The site on this CBS domain-containing protein from Oxalobacteraceae posed a mixed chemical problem. Much of it was loop, rich in serine, threonine and glycine, with leucines, aromatic rings and charged groups scattered around. An antibody Fv had to supply both hydrogen-bond partners and nonpolar cover without crowding the backbone.

Target sequence: MNLATDACLAPIASLMQPLASSVTLDQTIQEVEALLAQRHVSAAPVRSTGGSLLGIITSGDLLRFHASGKDAAQVKVWEICHYRPLEVAPDVSIKEVAALMADRGIHHAVVAQDGKVEGIVSSLDFVRLVAKA

Starting Fv: VH: EVQLQESGPSLVKPSQTLSLTCSVTGDAARNPELSWIRKFPGNKLEYMGYIFGGIRTYYHPSLKSRISITRDTSKNQYYLQLNSVTTEDTATYYCASGVIYVWGAGTTVTVSS VL: DIVLTQSPATLSVTPGDSVSLSCRASQSVDNMLHWYQQKSHESPRLLIKYASTLESGIPSRFSGSGSGTDFTLSINSVETEDFGMYFCQQVFEAPSTFGGGTKLEIK

In silico complex, binder last:
Amino acid sequence: MNLATDACLAPIASLMQPLASSVTLDQTIQEVEALLAQRHVSAAPVRSTGGSLLGIITSGDLLRFHASGKDAAQVKVWEICHYRPLEVAPDVSIKEVAALMADRGIHHAVVAQDGKVEGIVSSLDFVRLVAKA
Amino acid sequence: EVQLQESGPSLVKPSQTLSLTCSVTGDAARNPELSWIRKFPGNKLEYMGYIFGGIRTYYHPSLKSRISITRDTSKNQYYLQLNSVTTEDTATYYCASGVIYVWGAGTTVTVSS
Amino acid sequence: DIVLTQSPATLSVTPGDSVSLSCRASQSVDNMLHWYQQKSHESPRLLIKYASTLESGIPSRFSGSGSGTDFTLSINSVETEDFGMYFCQQVFEAPSTFGGGTKLEIK
């Protein structure tokens, strides 16, 4: 228990999944589904053509999209993504990030510093941390 | 069919403000992101910034103190304003739609006394 | 800022030759790299997005490959309309940056 408690004081950067891929505004929902499935991730940051972070698209967004009955090949990321994701600095504690995500009822946060996205943390990452304890 | 077209002065004096207009038609008018890019003599390209959704902007850090990008939704026009220009701002200026990757024809601006 | 280095600066070829153009990034940009063509007195035209995805309407003789830091644009059997400038652009990290270009010219 003390070791698990001390682990939650560590920086969120130690828990996050380092970012390997992003999506842009012009990609279709079908392409995003393929990317998330291929990379075994539940979210991707959405970037402008200028490289800045504009939003995040998540498996929850895709679920709500498919409930609408619209064609995934015809809808673009910019039409459905979240434009103001929870962003946290890499040195914010795991505990603090978990509290923010729980309080807001969200399953993903973007880890970024100075406009540079360093990774994404998901609810599953916290589950993995607990499982290791 | 022309979808993006830049317009404005071809000559601006140092210390003045460069003002350009991007007129958008067709499929480009639907898209939420409009960018400004410039090409210097010698073919160096610089991404200057964008406006997204008519209100959210990003500016290149080196330009941040003197650039403004705005939109007039009633006219499907976007504006670039670059304050306090110097001869180093001499370039061909392009507007571009980031979602469909279409660039305007470009307008060459010379900054000279 | 991420620096993109294109080589060669100039490539002189005869129509029908196959060529490869290089773009190297100063750090990984994953697959977030686009290729543009700009002919004399024209605006840039997107050829390849996300390193390898051919844009609709672009001839299949163009292809892109690579990820991370090393990217290649290939033109199989160059045609006379292909001569001009080629630029890479990274969109991985703000500010977005462009390579210095490769001029493809007739030998």

All structures were computed, and each outcome came from comparing predicted interfaces rather than from measurement. Numbering ran sequentially along each chain, not by an antibody scheme. Each candidate was built on and compared with the parent, the best design up to that point.

The first candidate carried heavy-chain S35H, in CDR-H1, where the serine only grazed target T49. It was predicted to be a worse binder than the parent and was dropped. The histidine made only glancing contact with target T49 and G50, while light-chain K49 ended up near the like charge of target K76. The larger ring may have disturbed the fit around this loop.

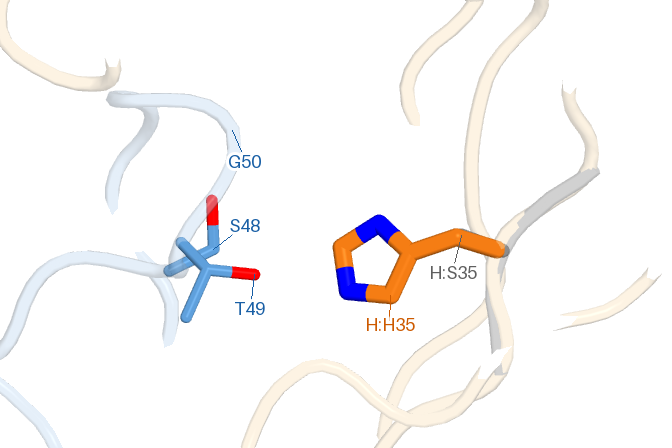
Heavy-chain S35H near target S48, T49 and G50, with the old binder laid onto the new pose, the old side chain gray, the new one orange and target residues blue. In every panel, a dashed line is a polar contact in that particular model; a bond that most other predictions lack is treated as absent in the text.

Heavy-chain P32F replaced a CDR-H1 proline that rested against target W78. The model said the swap weakened the interface, so the proline stayed. The phenylalanine found no stable contact, and heavy-chain A29 and N31 met the tryptophan instead, suggesting that the loop had shifted to accommodate the ring.

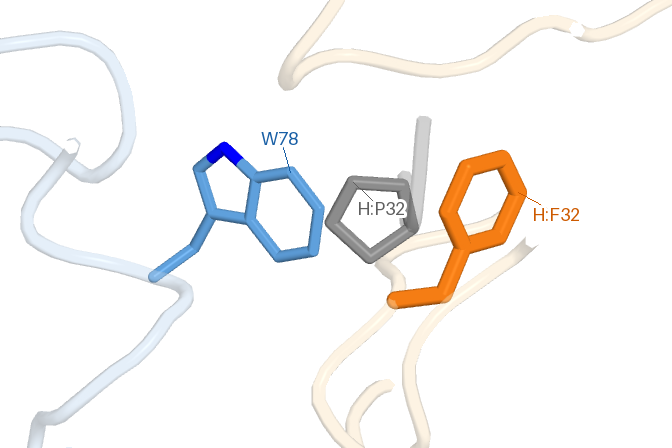
Heavy-chain P32F with target W78.

Heavy-chain F52W and R56Y, in CDR-H2, came together with light-chain P95S, in CDR-L3. F52 had covered target L25, L54 and Y83, R56 had hydrogen-bonded to the backbone of target L53, L54 and Y83, and P95 had brushed target G50. Predicted binding worsened sharply, and the candidate was discarded. It could not be placed reliably on the target, so no contacts explained the loss and no single swap could be blamed.

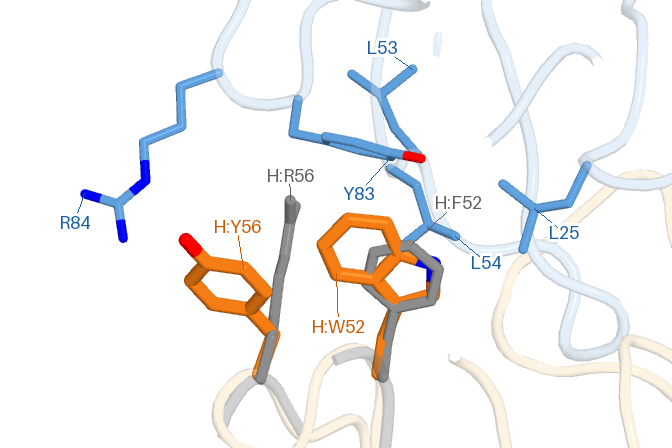
Heavy-chain R56Y and F52W, laid onto the parent's pose, with target L25, L53, L54, Y83 and R84.

Heavy-chain G53K added a side chain at a CDR-H2 position with no lasting target contact. In the prediction it beat the parent on binding, and it became the new parent. The lysine lay against target Y83, although heavy-chain E33 lost its packing on target S48. Its long methylene chain plausibly covered aromatic surface that glycine could not reach.

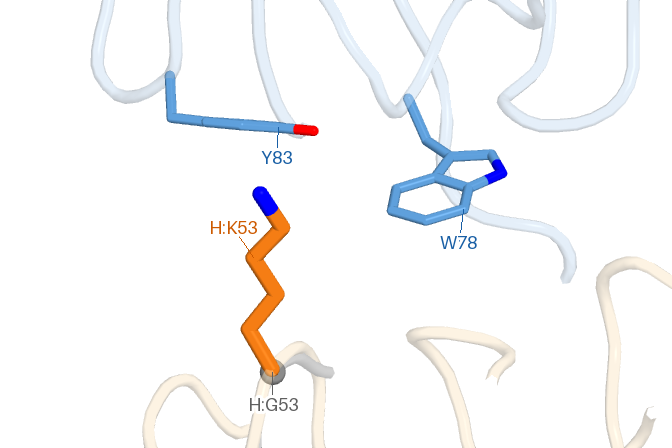
Heavy-chain G53K with target W78 and Y83.

The next candidate combined heavy-chain G54D with light-chain M32L and F92W. G54, in CDR-H2, had no steady contact; M32, in CDR-L1, touched target T24; and F92, in CDR-L3, made a backbone hydrogen bond to target R47. This variant was a better predicted binder than the parent, and all three swaps were carried forward. W92 kept the backbone bond and spread over target L19 and S21, L32 touched target S22 as well as T24, and D54 remained out of contact. On the heavy chain, I55 took over from K53 against target Y83, and Y47 met target T49. Broader packing was a reasonable explanation, but the credit belonged to the set.

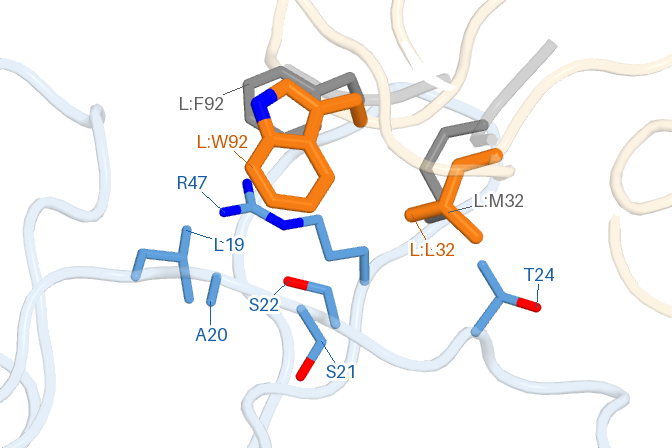
Light-chain F92W and M32L with target L19, A20, S21, S22, T24 and R47.

Heavy-chain I100D put an acid in place of a CDR-H3 isoleucine that did not engage the target. According to the model, the interface was left about as strong, and the parent was retained. The aspartate found no partner either, which probably explained why so different a side chain mattered so little.

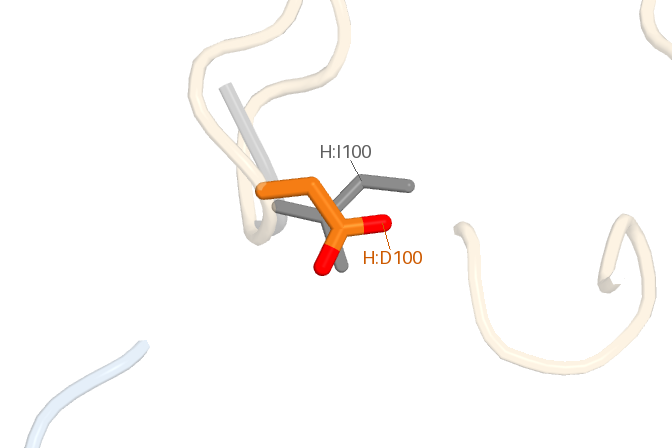
Heavy-chain I100D, with no target residue close enough to be drawn.

Heavy-chain I55N, V99F and Y101W were tried together. I55 had leaned on target Y83; in CDR-H3, V99 had packed against target L25, D26 and W78, and Y101 had hydrogen-bonded to target D26. Computed binding fell, and the set was dropped. N55 and W101 had no stable contacts, while F99 kept target D26 but traded L25 and W78 for T49. Heavy-chain R56 also lost its bonds to the backbone of target L53 and Y83 and approached the positive charge of target R84. Any of these losses could have contributed.

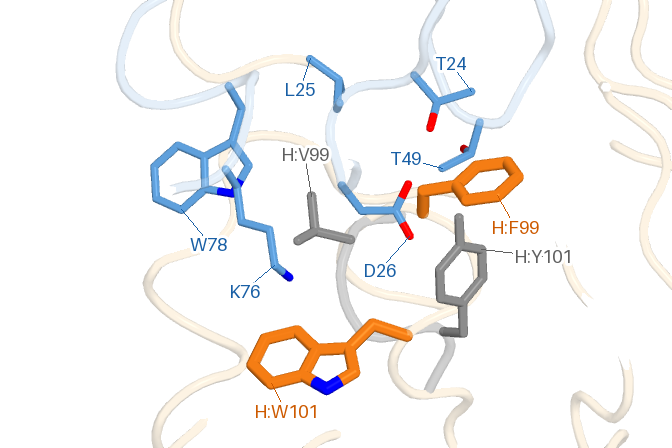
Heavy-chain V99F and Y101W with target T24, L25, D26, T49, K76 and W78.

Heavy-chain Y50F removed the hydroxyl from a CDR-H2 tyrosine that hydrogen-bonded to target S52 and packed against target S48 and L54. It was predicted to tie with the parent and was not adopted. The phenylalanine still touched all of those residues, suggesting that the ring mattered more than the hydrogen bond.

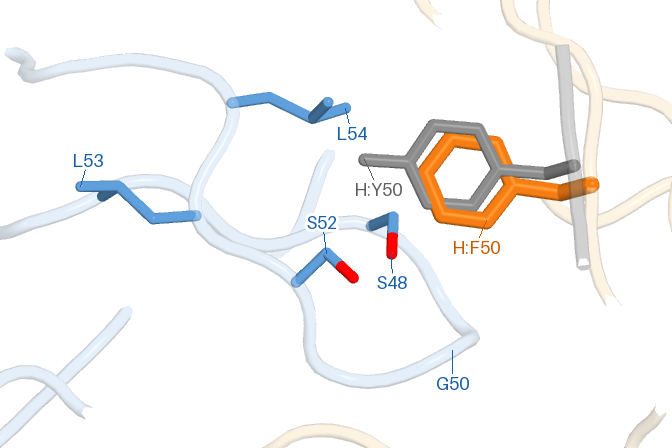
Heavy-chain Y50F with target S48, G50, S52, L53 and L54.

Light-chain A94V enlarged a CDR-L3 residue that lay against target G51 and S52 and shared a backbone-to-backbone hydrogen bond with G51. The variant was modelled as a worse binder, so alanine stayed. Valine kept the packing but lost the bond, and other contacts slipped, including light-chain W92 on target S21. The branched side chain probably held the two backbones apart.

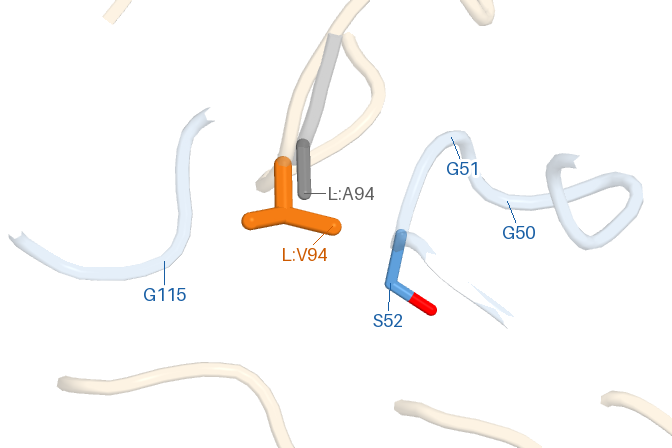
Light-chain A94V with target G50, G51, S52 and G115.

Light-chain Y50R replaced a CDR-L2 tyrosine that hydrogen-bonded to target T24 and D26 and also touched target Q27. The model said this strengthened the interface, and the candidate became the parent. Arginine preserved the T24 bond and the Q27 contact while forming a salt bridge with D26. Giving that carboxylate a second cationic partner, alongside light-chain K49, was the likely benefit.

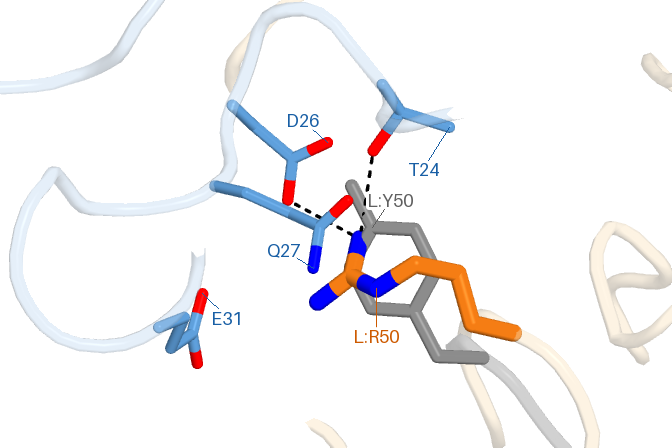
Light-chain Y50R with target T24, D26, Q27 and E31.

Heavy-chain P32L returned to the proline resting on target W78. Predicted binding held roughly level, and the parent stood. Leucine kept the tryptophan contact that phenylalanine had lost, with small gains and losses elsewhere. The position seemed to accept an aliphatic side chain more readily than an aromatic one.

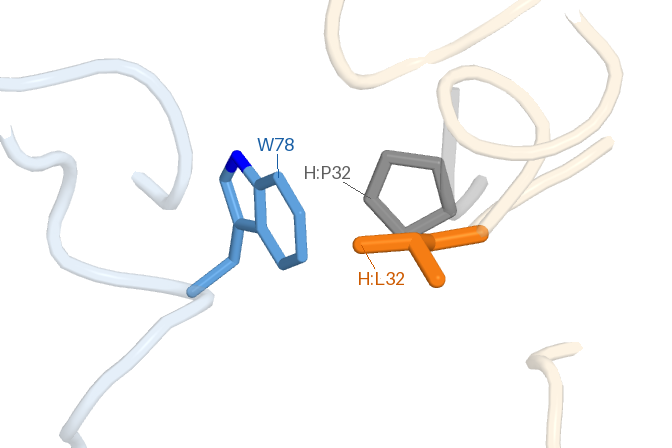
Heavy-chain P32L with target W78.

Heavy-chain G98K introduced a long, charged side chain in CDR-H3, where glycine had scarcely reached target T49. It lost to the parent on predicted binding and was set aside. The lysine packed against T49, and light-chain R50 gained a salt bridge with target E31, but heavy-chain V99 left target K76. These contacts did not clearly explain the loss; an unpaired charge in a tight space was one possibility.

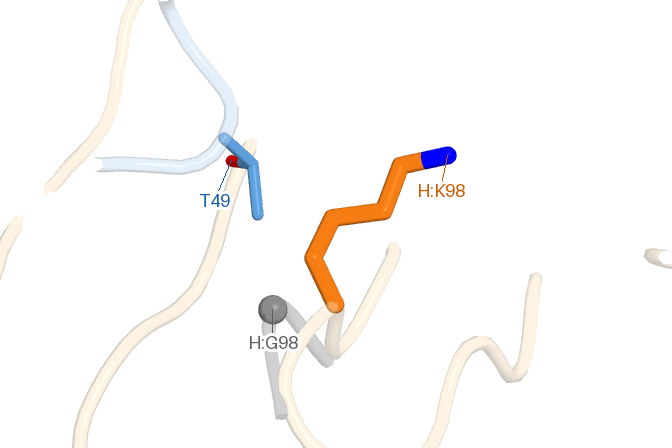
Heavy-chain G98K with target T49.

Heavy-chain R56Y was then tried alone, at the arginine bonded to the backbone of target L53, L54 and Y83. The variant was computed to be about as good a binder as the parent, which was kept. Tyrosine gave up those bonds and packed against target L54, Y83 and R84, perhaps in compensation. This swap by itself was therefore unlikely to explain the earlier large loss with heavy-chain F52W and light-chain P95S.

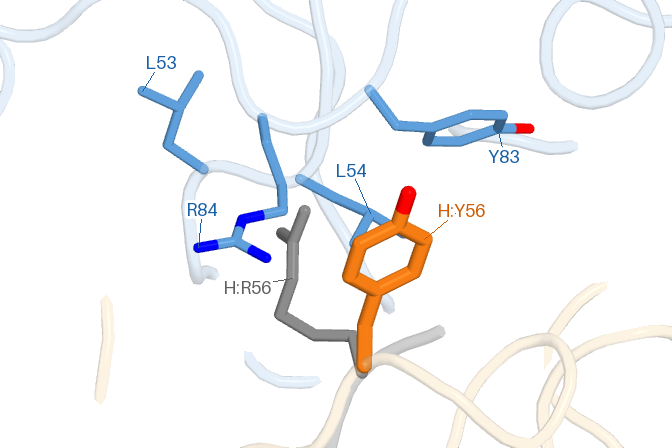
Heavy-chain R56Y with target L53, L54, Y83 and R84.

Light-chain D30E lengthened a CDR-L1 acid that, in this parent, touched target S21 and formed a salt bridge with target R39. The modelled interface was about equally strong, and aspartate was retained. Glutamate lost the serine contact but kept the bridge, so either length seemed able to serve the arginine.

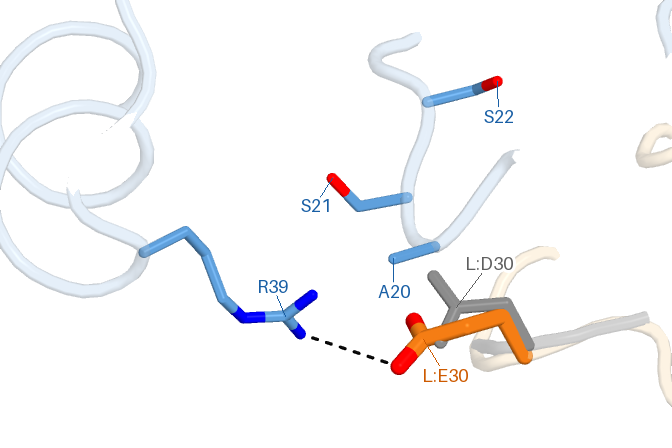
Light-chain D30E with target A20, S21, S22 and R39.

Heavy-chain Y50F was revisited in the parent carrying light-chain R50, with the tyrosine still bonded to target S52. Expected binding was essentially unchanged, and the swap was not kept. The ring again covered target S48, S52 and L54, while heavy-chain R56 lost its bond to the backbone of target Y83. The hydroxyl appeared dispensable in both backgrounds.

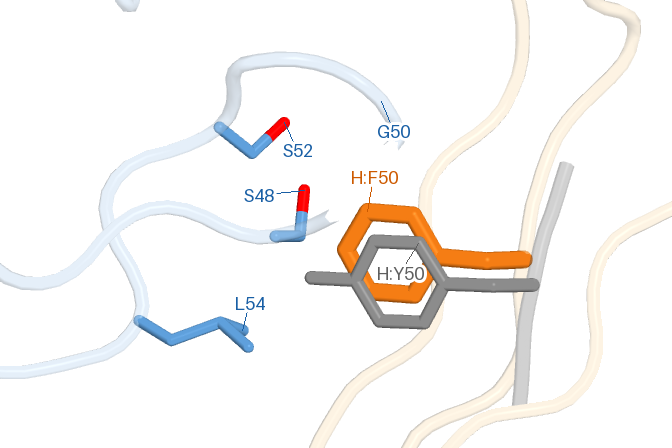
Heavy-chain Y50F with target S48, G50, S52 and L54.

Heavy-chain R56L put a purely nonpolar side chain in place of the arginine that packed on target L54 and bonded to the nearby backbone. The prediction was a near tie, leaving the parent in place. Leucine touched target L54 and R84 without hydrogen bonds, and heavy-chain K53 met target W78. Arginine, tyrosine and leucine all covered L54, which suggested that this packing counted for more than the charge.

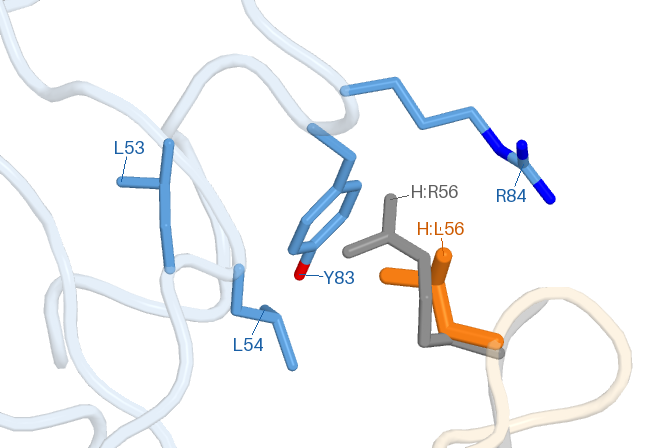
Heavy-chain R56L with target L53, L54, Y83 and R84.

The best design overall carried heavy-chain G53K and G54D with light-chain M32L, Y50R and F92W. It was predicted to bind far better than the starting Fv, with a confidently modelled interface.

Final Fv: VH: EVQLQESGPSLVKPSQTLSLTCSVTGDAARNPELSWIRKFPGNKLEYMGYIFKDIRTYYHPSLKSRISITRDTSKNQYYLQLNSVTTEDTATYYCASGVIYVWGAGTTVTVSS VL: DIVLTQSPATLSVTPGDSVSLSCRASQSVDNLLHWYQQKSHESPRLLIKRASTLESGIPSRFSGSGSGTDFTLSINSVETEDFGMYFCQQVWEAPSTFGGGTKLEIK

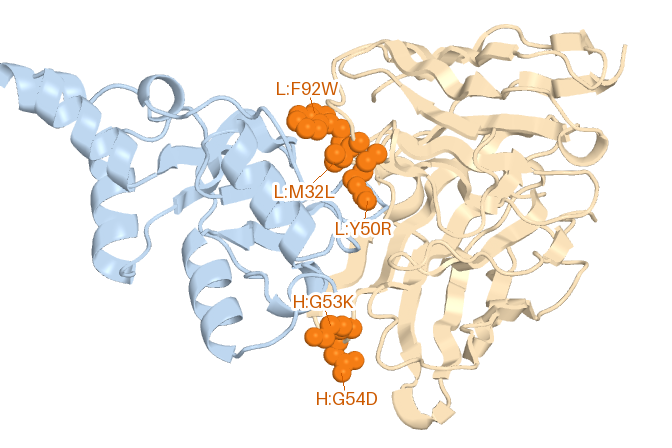
The whole final complex, with the target pale blue, the binder pale orange and side chains that differ from the start as orange spheres.

Taken together, the predictions favored positive charge at target D26, from light-chain K49 and R50, with heavy-chain Y101 adding a hydrogen bond. An acid of either length at light-chain 30 suited target R39. Around target L25, L54, W78 and Y83 they favored nonpolar cover: an aromatic ring at heavy-chain 50, proline or leucine at heavy-chain 32, and the retained heavy-chain F52, I55 and V99, though these three were never varied alone. Lysine was preferred to glycine at heavy-chain 53, even though its contact with target Y83 did not persist. Light-chain W92 and L32 covered target L19, S21 and S22, but were supported only as part of a set. Heavy-chain 56 and 100 tolerated quite different chemistry.

At the target loop from T49 to S52, the predictions favored close approach, with backbone hydrogen bonds from light-chain A94 and S96 and small residues at heavy-chain 35 and 98. They argued against added bulk at heavy-chain 35 or 98 or light-chain 94, against phenylalanine at heavy-chain 32, and against the combined swaps that enlarged heavy-chain 52 or heavy-chain 99 and 101.